# Reading an antibody interface with a TfoX/Sxy family protein

The starting design is an antibody Fv that sits against a TfoX/Sxy family protein from an Omnitrophica bacterium, using loops from both chains. Nothing here is measured in a lab: the structures are predicted, and each effect is judged by how a model rates the interface.

Target sequence: MTHKIRNLGPVSMEWLNAVGVFTLDDLKRQGAVKVYQKTKDKRFNVSLNLLYAMEAAVRNIDWRALPLAVKQELKDKVQ

Starting design: VH: EVQLVQSGAEVKKPGESLKISCKGSGYTFDENSIGWVRQMPGKGLEWMGIIFKNENIRRYSPSFQGQVTISADKSISTAYLQWSSLKASDTAMYYCAREDDFPHHFEFWGQGTLVTVSS VL: DIVMTQSPDSLAVSLGERATINCKSSQSLGDFDGDFYLLAWYQQKPGQPPKLLIYWASNRASGVPDRFSGSGSGTDFTLTISSLQAEDVAVYYCQQSVDLPLTFGQGTKVEIK

Predicted complex (target, then binder):
């Protein structure tokens, strides 16, 4: 059974599943930054939008509504 | 059947206030976002802003920021577009549309509300 | 802001012939978590609200005839009507949903002949 996480499509969920994230609770427990780094370590072709989409999902908001300041903080954490 | 029913046409004078409505039915109102689109006479479509399905999150096009207020009352499944002081240049057709959560498109549109602002 | 530019502004096509409308974005629309191009096409007939034709650049919405197809990638997208019918006379708009503000192309008016 495939779990649905807001903001994330089927390809994104495949990437998350490959790093042990299957549900929103899994994502909340690890946090968007750590999960993003794990997907990069697996050499998936991920973009910063995945990072923003995951953080927005944790906050239960549309990723396009994530504040610019939050996006900048996330970007700084992953270089 | 999903429907968006907008309030009727308005004839107003410059400086007056206005609040138009968009009532959703046939779905759970809180599960989808509502966007507003302006179409000036003979012109194209302009996205004005959106109220996201989570309460109190609103985003506006820069062209409309500070010009209108988007709001919703989920207890009656209704979204609103509001002006505090109308201008003649606000004369247009106004559409509400429901954005599907995935794949982020507007499948369901209201019938439109014509607003005419003239002396 | 992502600027959406359509070409041509209008075109006239004989019944049964192919109509082609182009849409260019000022930046790539394929960057939403790497999944799809978040580009939609709408049809608007006089006195009616817009009607969704195509989403994710190439997927037909429910009830849309097979003669409508979408294609493209990156910043360049195309709506094709393979055999124009009289009821296809309308204005067509592309729209991106990658970033706020959401933006439409300026529209393309399709006429017969």
């Amino acid at each position: 059974m495939t779990h649905k996480i807001r903001n994330l499509g089927p390809v994104s969920m495949e990437w998350l599943n490959a790093v042990g994230v299957f549900t929103l609770d899994d994502l909340k427990r690890q946090g968007a930054v750590k999960v993003y780094q794990k997907t990069k370590d697996k050499r998936f072709n991920v973009s910063l939008n995945l990072l923003y989409a995951m953080e927005a999902a944790v906050r239960n908001i549309d990723w396009r509504a994530l504040p610019l300041a939050v996006k900048q903080e996330l970007k700084d954490k992953v270089q | 059947e999903v429907q968006l029913v907008q309030s009727g046409a308005e004839v107003k004078k410059p400086g007056e206030s206005l609040k138009i409505s968009c009532k959703g039915s046939g779905y759970t109102f809180d599960e989808n976002s509502i966007g507003w689109v302006r179409q000036m006479p003979g012109k194209g479509l302009e996205w004005m802003g959106i109220i996201f399905k989570n309460e109190n999150i609103r985003r506006y096009s820069p062209s409309f920021q500070g010009q209108v207020t988007i709001s919703a009352d989920k207890s009656i499944s209704t979204a609103y577009l509001q002006w505090s002081s109308l201008k003649a240049s606000d004369t247009a057709m106004y559409y509400c549309a429901r954005e599907d959560d995935f794949p982020h498109h507007f499948e369901f549109w209201g019938q439109g509300t014509l607003v005419t602002v003239s002396s | 802001d992502i600027v959406m530019t359509q070409s041509p502004d209008s075109l006239a096509v004989s019944l049964g012939e192919r109509a082609t409308i182009n849409c260019k974005s000022s930046q790539s629309l394929g960057d939403f978590d790497g999944d799809f191009y978040l580009l939609a096409w709408y049809q608007q007939k006089p006195g009616q609200p817009p009607k969704l034709l195509i989403y994710w650049a190439s997927n037909r919405a429910s009830g849309v005839p097979d003669r409508f197809s979408g294609s493209g990638s990156g910043t360049d997208f195309t709506l094709t009507i393979s055999s124009l019918q009289a009821e296809d006379v309308a204005v067509y708009y592309c729209q991106q949903s990658v970033d706020l503000p959401l933006t439409f192309g300026q529209g393309t008016k399709v006429e017969i002949k």

Residues are numbered sequentially along each chain, not by an antibody convention. Heavy-chain F52 rests on target D62 and A65, heavy-chain I57 meets target I61, and heavy-chain R59 hydrogen-bonds to the backbone of target A65. Target R64 forms a salt bridge with heavy-chain E99, hydrogen-bonds to the backbone of light-chain S97, and lies against heavy-chain H104 and light-chain L100. Light-chain F32 touches target W63.

Nearer the target's N-terminus, light-chain D33 hydrogen-bonds to target S12, light-chain D35 touches target V11, and heavy-chain F102 and K53 meet target G9 and R6, respectively. Each mutant below is built from and compared with the incumbent, the best design so far.

## CDR-L1 and the first two heavy-chain loops

The first mutant combines light-chain G34->N and D35->K. G34 has no steady target contact, while D35 leans on target V11. The modelled interaction gets much weaker, and the starting design stays. No reliable pose emerges to explain why. Losing glycine's flexibility or reversing the charge could disturb the loop, but the two effects cannot be separated.

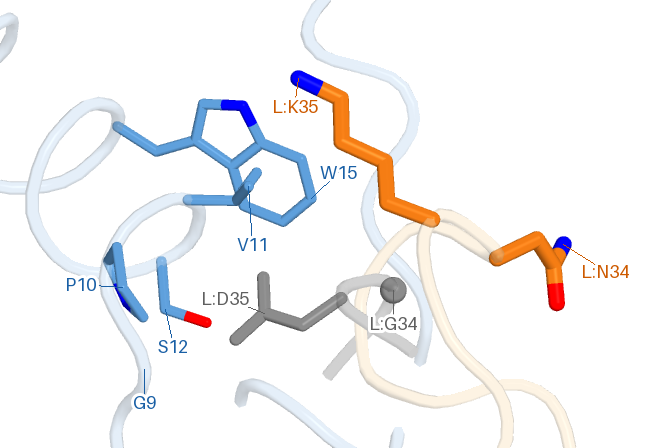
Light-chain G34->N and D35->K are laid onto the earlier pose near target V11, S12 and W15, with old side chains gray, new ones orange and target residues blue. The close-ups each come from a single predicted structure, whose polar contacts are dashed; only those that persist from model to model count as bonds in the text.

Next come heavy-chain S33->N and light-chain F36->I, both at positions without steady target contact. Together they are expected to enhance affinity, and this mutant becomes the incumbent. Heavy-chain N33 only grazes target D62 and R64, and light-chain I36 makes no lasting contact. Elsewhere, heavy-chain H104 gains a hydrogen bond to target D62 and light-chain D33 settles against target V11, though heavy-chain D101 now sits near the like charge of target D62. The benefit may come from how the loops are seated, and neither swap can be credited alone.

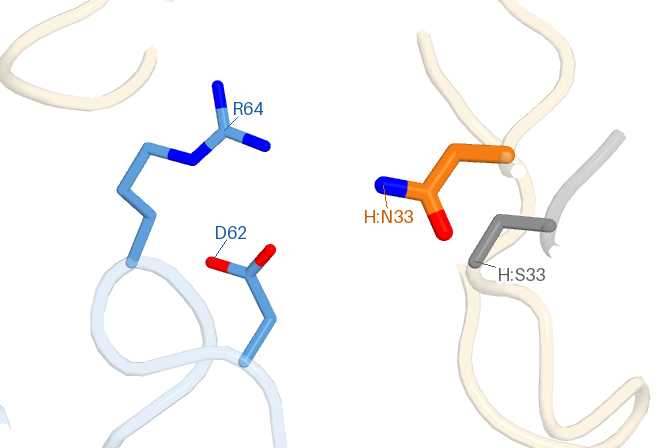
Heavy-chain S33->N is shown beside target D62 and R64.

In CDR-H2, heavy-chain F52->Y is paired with N54->Q. F52 lies against target D62 and A65, and N54 brushes target R6 and N60. Predicted affinity falls sharply, so both swaps are dropped. The model cannot place this mutant with confidence. An added hydroxyl or a longer amide might crowd the site, but that is conjecture.

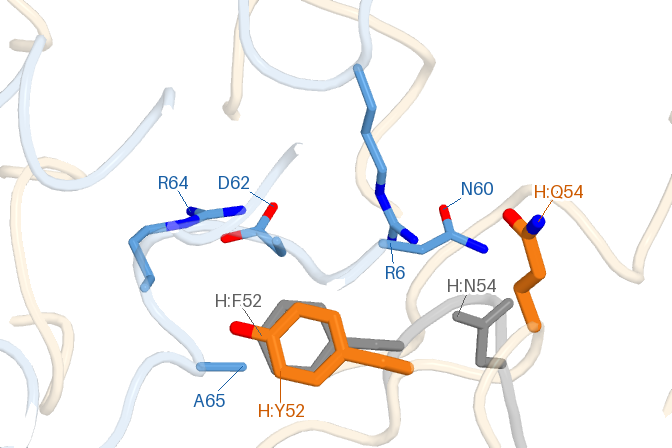
Heavy-chain F52->Y and N54->Q appear with target R6, N60, D62, R64 and A65.

## Around target W63: CDR-L1 and CDR-H3

Light-chain F32->P replaces a ring that, in the incumbent's model, nestles among target N7, L8, S12, N49, L50 and A53. The modelled interaction gets weaker, and the incumbent stands. Proline touches target N49, A53 and W63, and its backbone hydrogen-bonds to target S12. Its small ring probably fills the site less well, and it also restricts the loop's backbone.

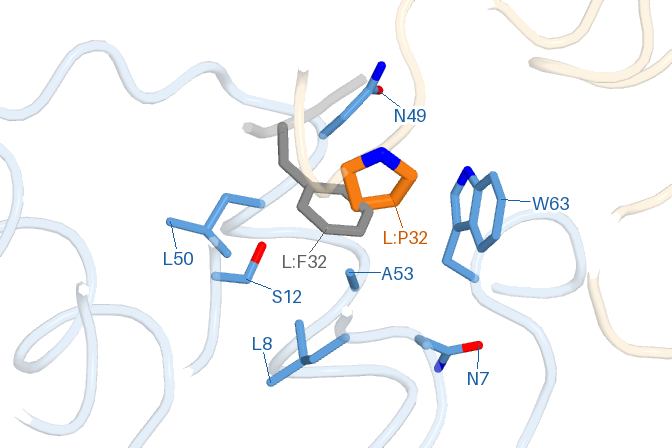
Light-chain F32->P is drawn among target S12, N49, L50, A53 and W63.

Light-chain F32->S puts a small polar side chain in place of that same ring and its broad packing. This swap is expected to reduce affinity and is not kept. Serine hydrogen-bonds to target S12 and touches target L50. Meanwhile, heavy-chain R59 loses its packing on target A65, heavy-chain H104 its hydrogen bond to target D62, and light-chain L38 its contact with target W63. A new hydrogen bond apparently does not repay the loss of a large nonpolar surface.

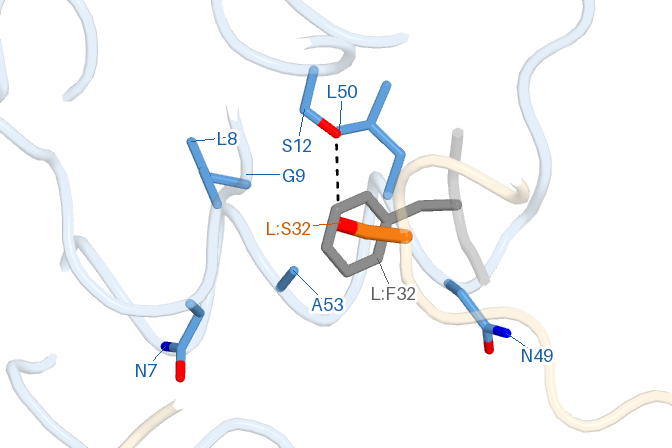
Light-chain F32->S is shown with target N7, S12, N49 and L50.

Heavy-chain H104->F changes a histidine that hydrogen-bonds to target D62 and R64 and also rests against R64. The modelled interaction gets stronger, making this mutant the incumbent. Phenylalanine lies against target W63 and R64. Heavy-chain K53 gains packing on target R6, and light-chain D31 meets target S47 through packing and a backbone hydrogen bond. In exchange, heavy-chain R59 stops packing against target A65, and light-chain F32 leaves target L8 and L50. A nonpolar ring seems to suit the neighbouring tryptophan better than histidine does, perhaps because it costs less to remove from water.

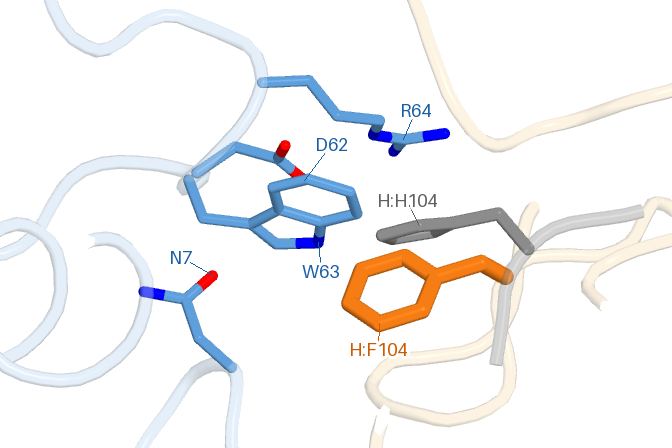
Heavy-chain H104->F sits beside target D62, W63 and R64.

Light-chain F32->P is now tested in this new background, where F32 rests on target W63. A large loss of affinity is predicted, and F32 stays. Proline again touches target N49, A53 and W63. The backbone of light-chain G30 gains a hydrogen bond to target N49, and light-chain D99 forms a salt bridge with target K71, while light-chain D31 loses its hold on target S47. The added contacts are a poor guide to the result, which may instead reflect lost aromatic bulk or an altered loop shape.

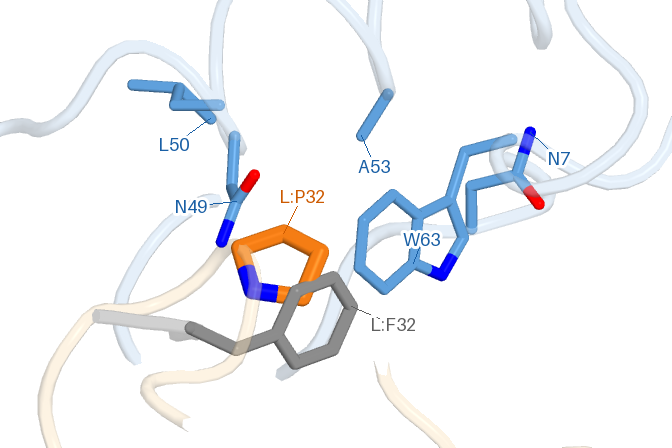
Light-chain F32->P is pictured with target N49, A53 and W63.

With light-chain F32->W, the ring touching target W63 grows larger. Predicted affinity is essentially unchanged, so the incumbent remains. Tryptophan reaches target N7, N49, L50, A53 and W63 and hydrogen-bonds to target S12, while light-chain D31 loses its packing on target S47. Taken with proline and serine, this suggests that the position favors an aromatic side chain but gains nothing from extra size.

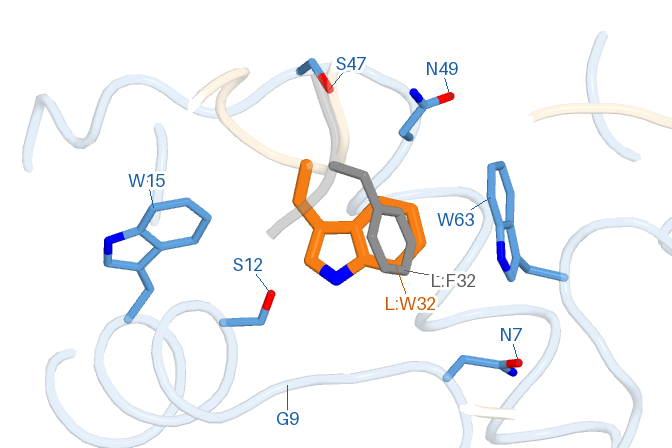
Light-chain F32->W is shown among target N7, S12, N49 and W63.

## Facing the target's N-terminal stretch

Heavy-chain F102->D puts a carboxylate where a ring covers target G9 and P10. The modelled interaction becomes far weaker, and the swap is discarded. Aspartate forms a salt bridge with target K4, but the ring's contacts disappear. So does the packing of heavy-chain K53 on target R6, heavy-chain F104 on target R64, and light-chain D31 on target S47. Glycine and proline offer a surface on which a flat ring can lie, and a salt bridge to a flexible lysine is probably a poor substitute.

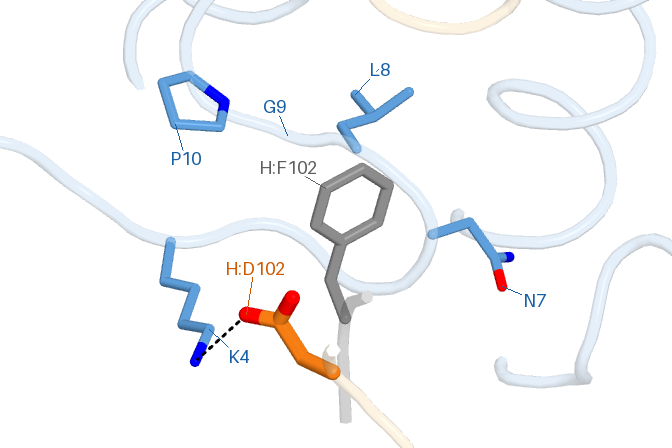
Heavy-chain F102->D appears with target K4, G9 and P10.

Light-chain D33->E keeps the charge and lengthens the side chain by one carbon. D33 hydrogen-bonds to the backbone of target G9, V11 and S12 and to the S12 side chain, while also lying against G9 and V11. The swap is expected to reduce affinity, so D33 stays. Glutamate keeps the bonds to target S12 and touches target V11 and W15, but the backbone bonds to G9 and V11 are gone. Light-chain F32 picks up target L50. Backbone NH groups at the start of a helix are natural partners for a carboxylate, and aspartate's shorter reach likely fits them better here.

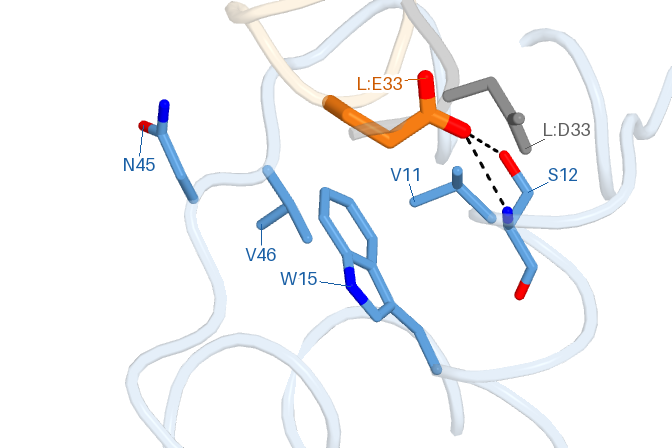
Light-chain D33->E is shown near target V11, S12 and W15, with the old binder laid onto the new pose.

Heavy-chain D101->S removes an acid that only skims target K4. The modelled interaction weakens, leaving the incumbent in place. Serine has no steady target contact, although heavy-chain N33 gains a hydrogen bond to target D62. These contacts do not explain the loss. Aspartate may help shape CDR-H3 or attract the target's basic residues from a distance.

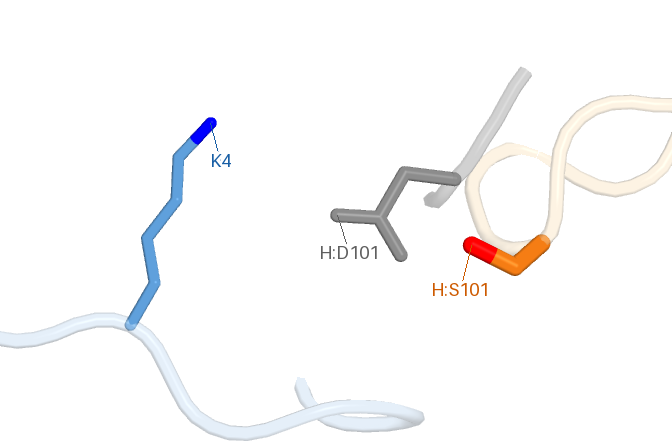
Heavy-chain D101->S is drawn with target K4.

Another mutant joins heavy-chain N54->W with light-chain D33->L. The asparagine lightly touches target N60, while the aspartate holds the hydrogen-bond network at target G9, V11 and S12. Lower affinity is predicted, and neither swap is carried forward. Tryptophan finds no steady partner, and leucine merely brushes target N7, G9, V11 and S12. Other contacts shift both ways: for example, target R64 gains packing from heavy-chain F52 and loses it from heavy-chain F104. Leucine's inability to form side-chain hydrogen bonds is a plausible cause, in line with the glutamate result, but the tryptophan may contribute too.

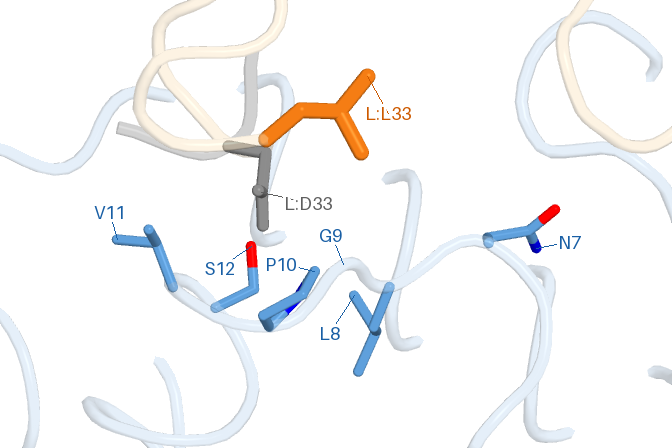
Light-chain D33->L faces target residues N7 through S12.

## Across CDR-L1, CDR-H3 and CDR-H2

Light-chain F32->S returns, this time alongside heavy-chain F104, replacing the light-chain ring that rests on target W63. The modelled interaction gets much weaker, and the incumbent holds. No dependable pose is found, so the new contacts are unknown, but the result fits a preference for an aromatic residue here.

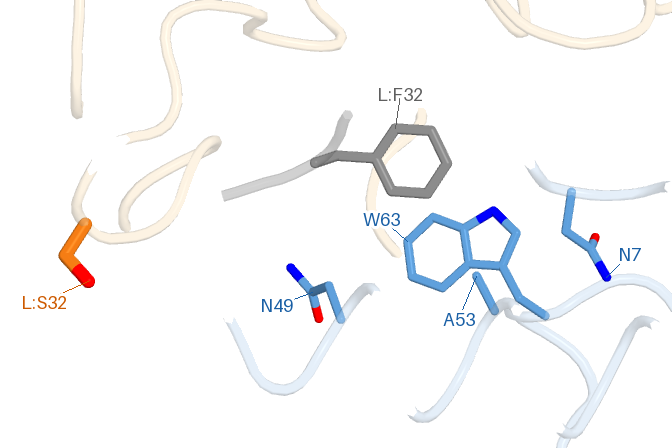
Light-chain F32->S is laid onto the earlier pose beside target N7, N49, A53 and W63.

Heavy-chain H105->A trims a side chain that makes no steady contact with the target. The swap is expected to enhance affinity, and the mutant takes over as the incumbent. Alanine has no steady contact either. Packing appears between heavy-chain R59 and target A65 and between light-chain L38 and target W63. It is lost between heavy-chain F104 and target R64 and between light-chain D31 and target S47. The effect is presumably indirect, with the smaller residue perhaps letting nearby loops settle differently.

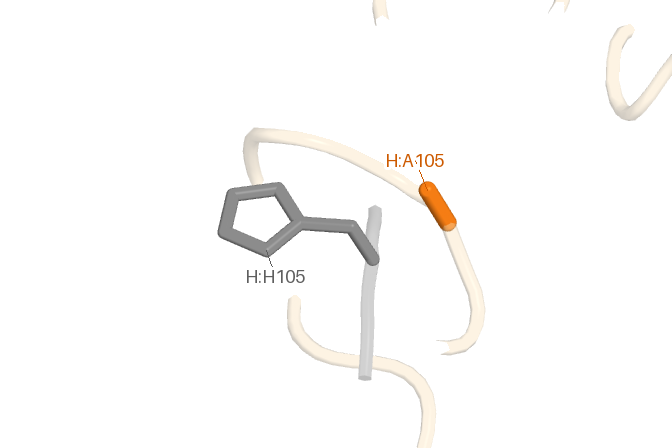
Heavy-chain H105->A is shown with no target residue close enough to be drawn.

Heavy-chain E55->D shortens an acid that forms a salt bridge with target R6. Predicted affinity stays about level, so E55 is retained. Aspartate makes the same salt bridge, while heavy-chain R59 loses its packing against target A65. The long, flexible target arginine can probably reach either acid.

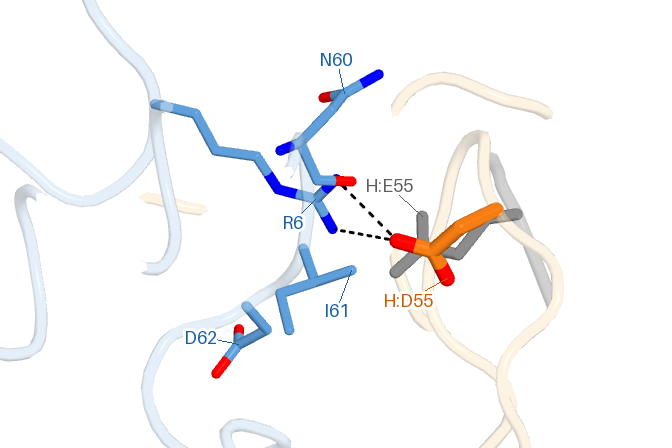
Heavy-chain E55->D appears with target R6, N60, I61 and D62.

## The whole interface

The best design overall carries heavy-chain S33->N, H104->F and H105->A, plus light-chain F36->I. Its modelled interaction is far stronger than the starting design's, though the interface is predicted with only moderate confidence.

Final design: VH: EVQLVQSGAEVKKPGESLKISCKGSGYTFDENNIGWVRQMPGKGLEWMGIIFKNENIRRYSPSFQGQVTISADKSISTAYLQWSSLKASDTAMYYCAREDDFPFAFEFWGQGTLVTVSS VL: DIVMTQSPDSLAVSLGERATINCKSSQSLGDFDGDIYLLAWYQQKPGQPPKLLIYWASNRASGVPDRFSGSGSGTDFTLTISSLQAEDVAVYYCQQSVDLPLTFGQGTKVEIK

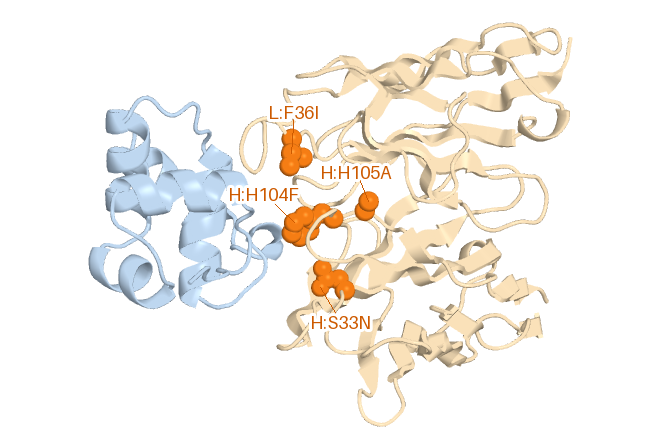
The whole final complex is shown with the target pale blue, the binder pale orange and the side chains that differ from the start as orange spheres.

Against this target, the predictions favor aromatic side chains at three positions: phenylalanine or tryptophan at light-chain 32 and phenylalanine at heavy-chain 104, both against target W63, and phenylalanine at heavy-chain 102, over target G9. They favor aspartate at light-chain 33, bonded to target G9, V11 and S12, whereas either acid serves at heavy-chain 55 opposite target R6. Heavy-chain D101 and a small residue at heavy-chain 105 are also preferred despite little direct contact.

Heavy-chain F52, I57, R59 and E99, with light-chain S97 and L100, hold the target's I61 to A65 segment in both the starting and final models, though none is tested alone. The predictions argue against trading the rings at light-chain 32 or heavy-chain 102 for small or polar residues, even for a new hydrogen bond or salt bridge, and against lengthening light-chain D33. They also disfavor three pairs of swaps: light-chain G34->N with D35->K, heavy-chain F52->Y with N54->Q, and heavy-chain N54->W with light-chain D33->L.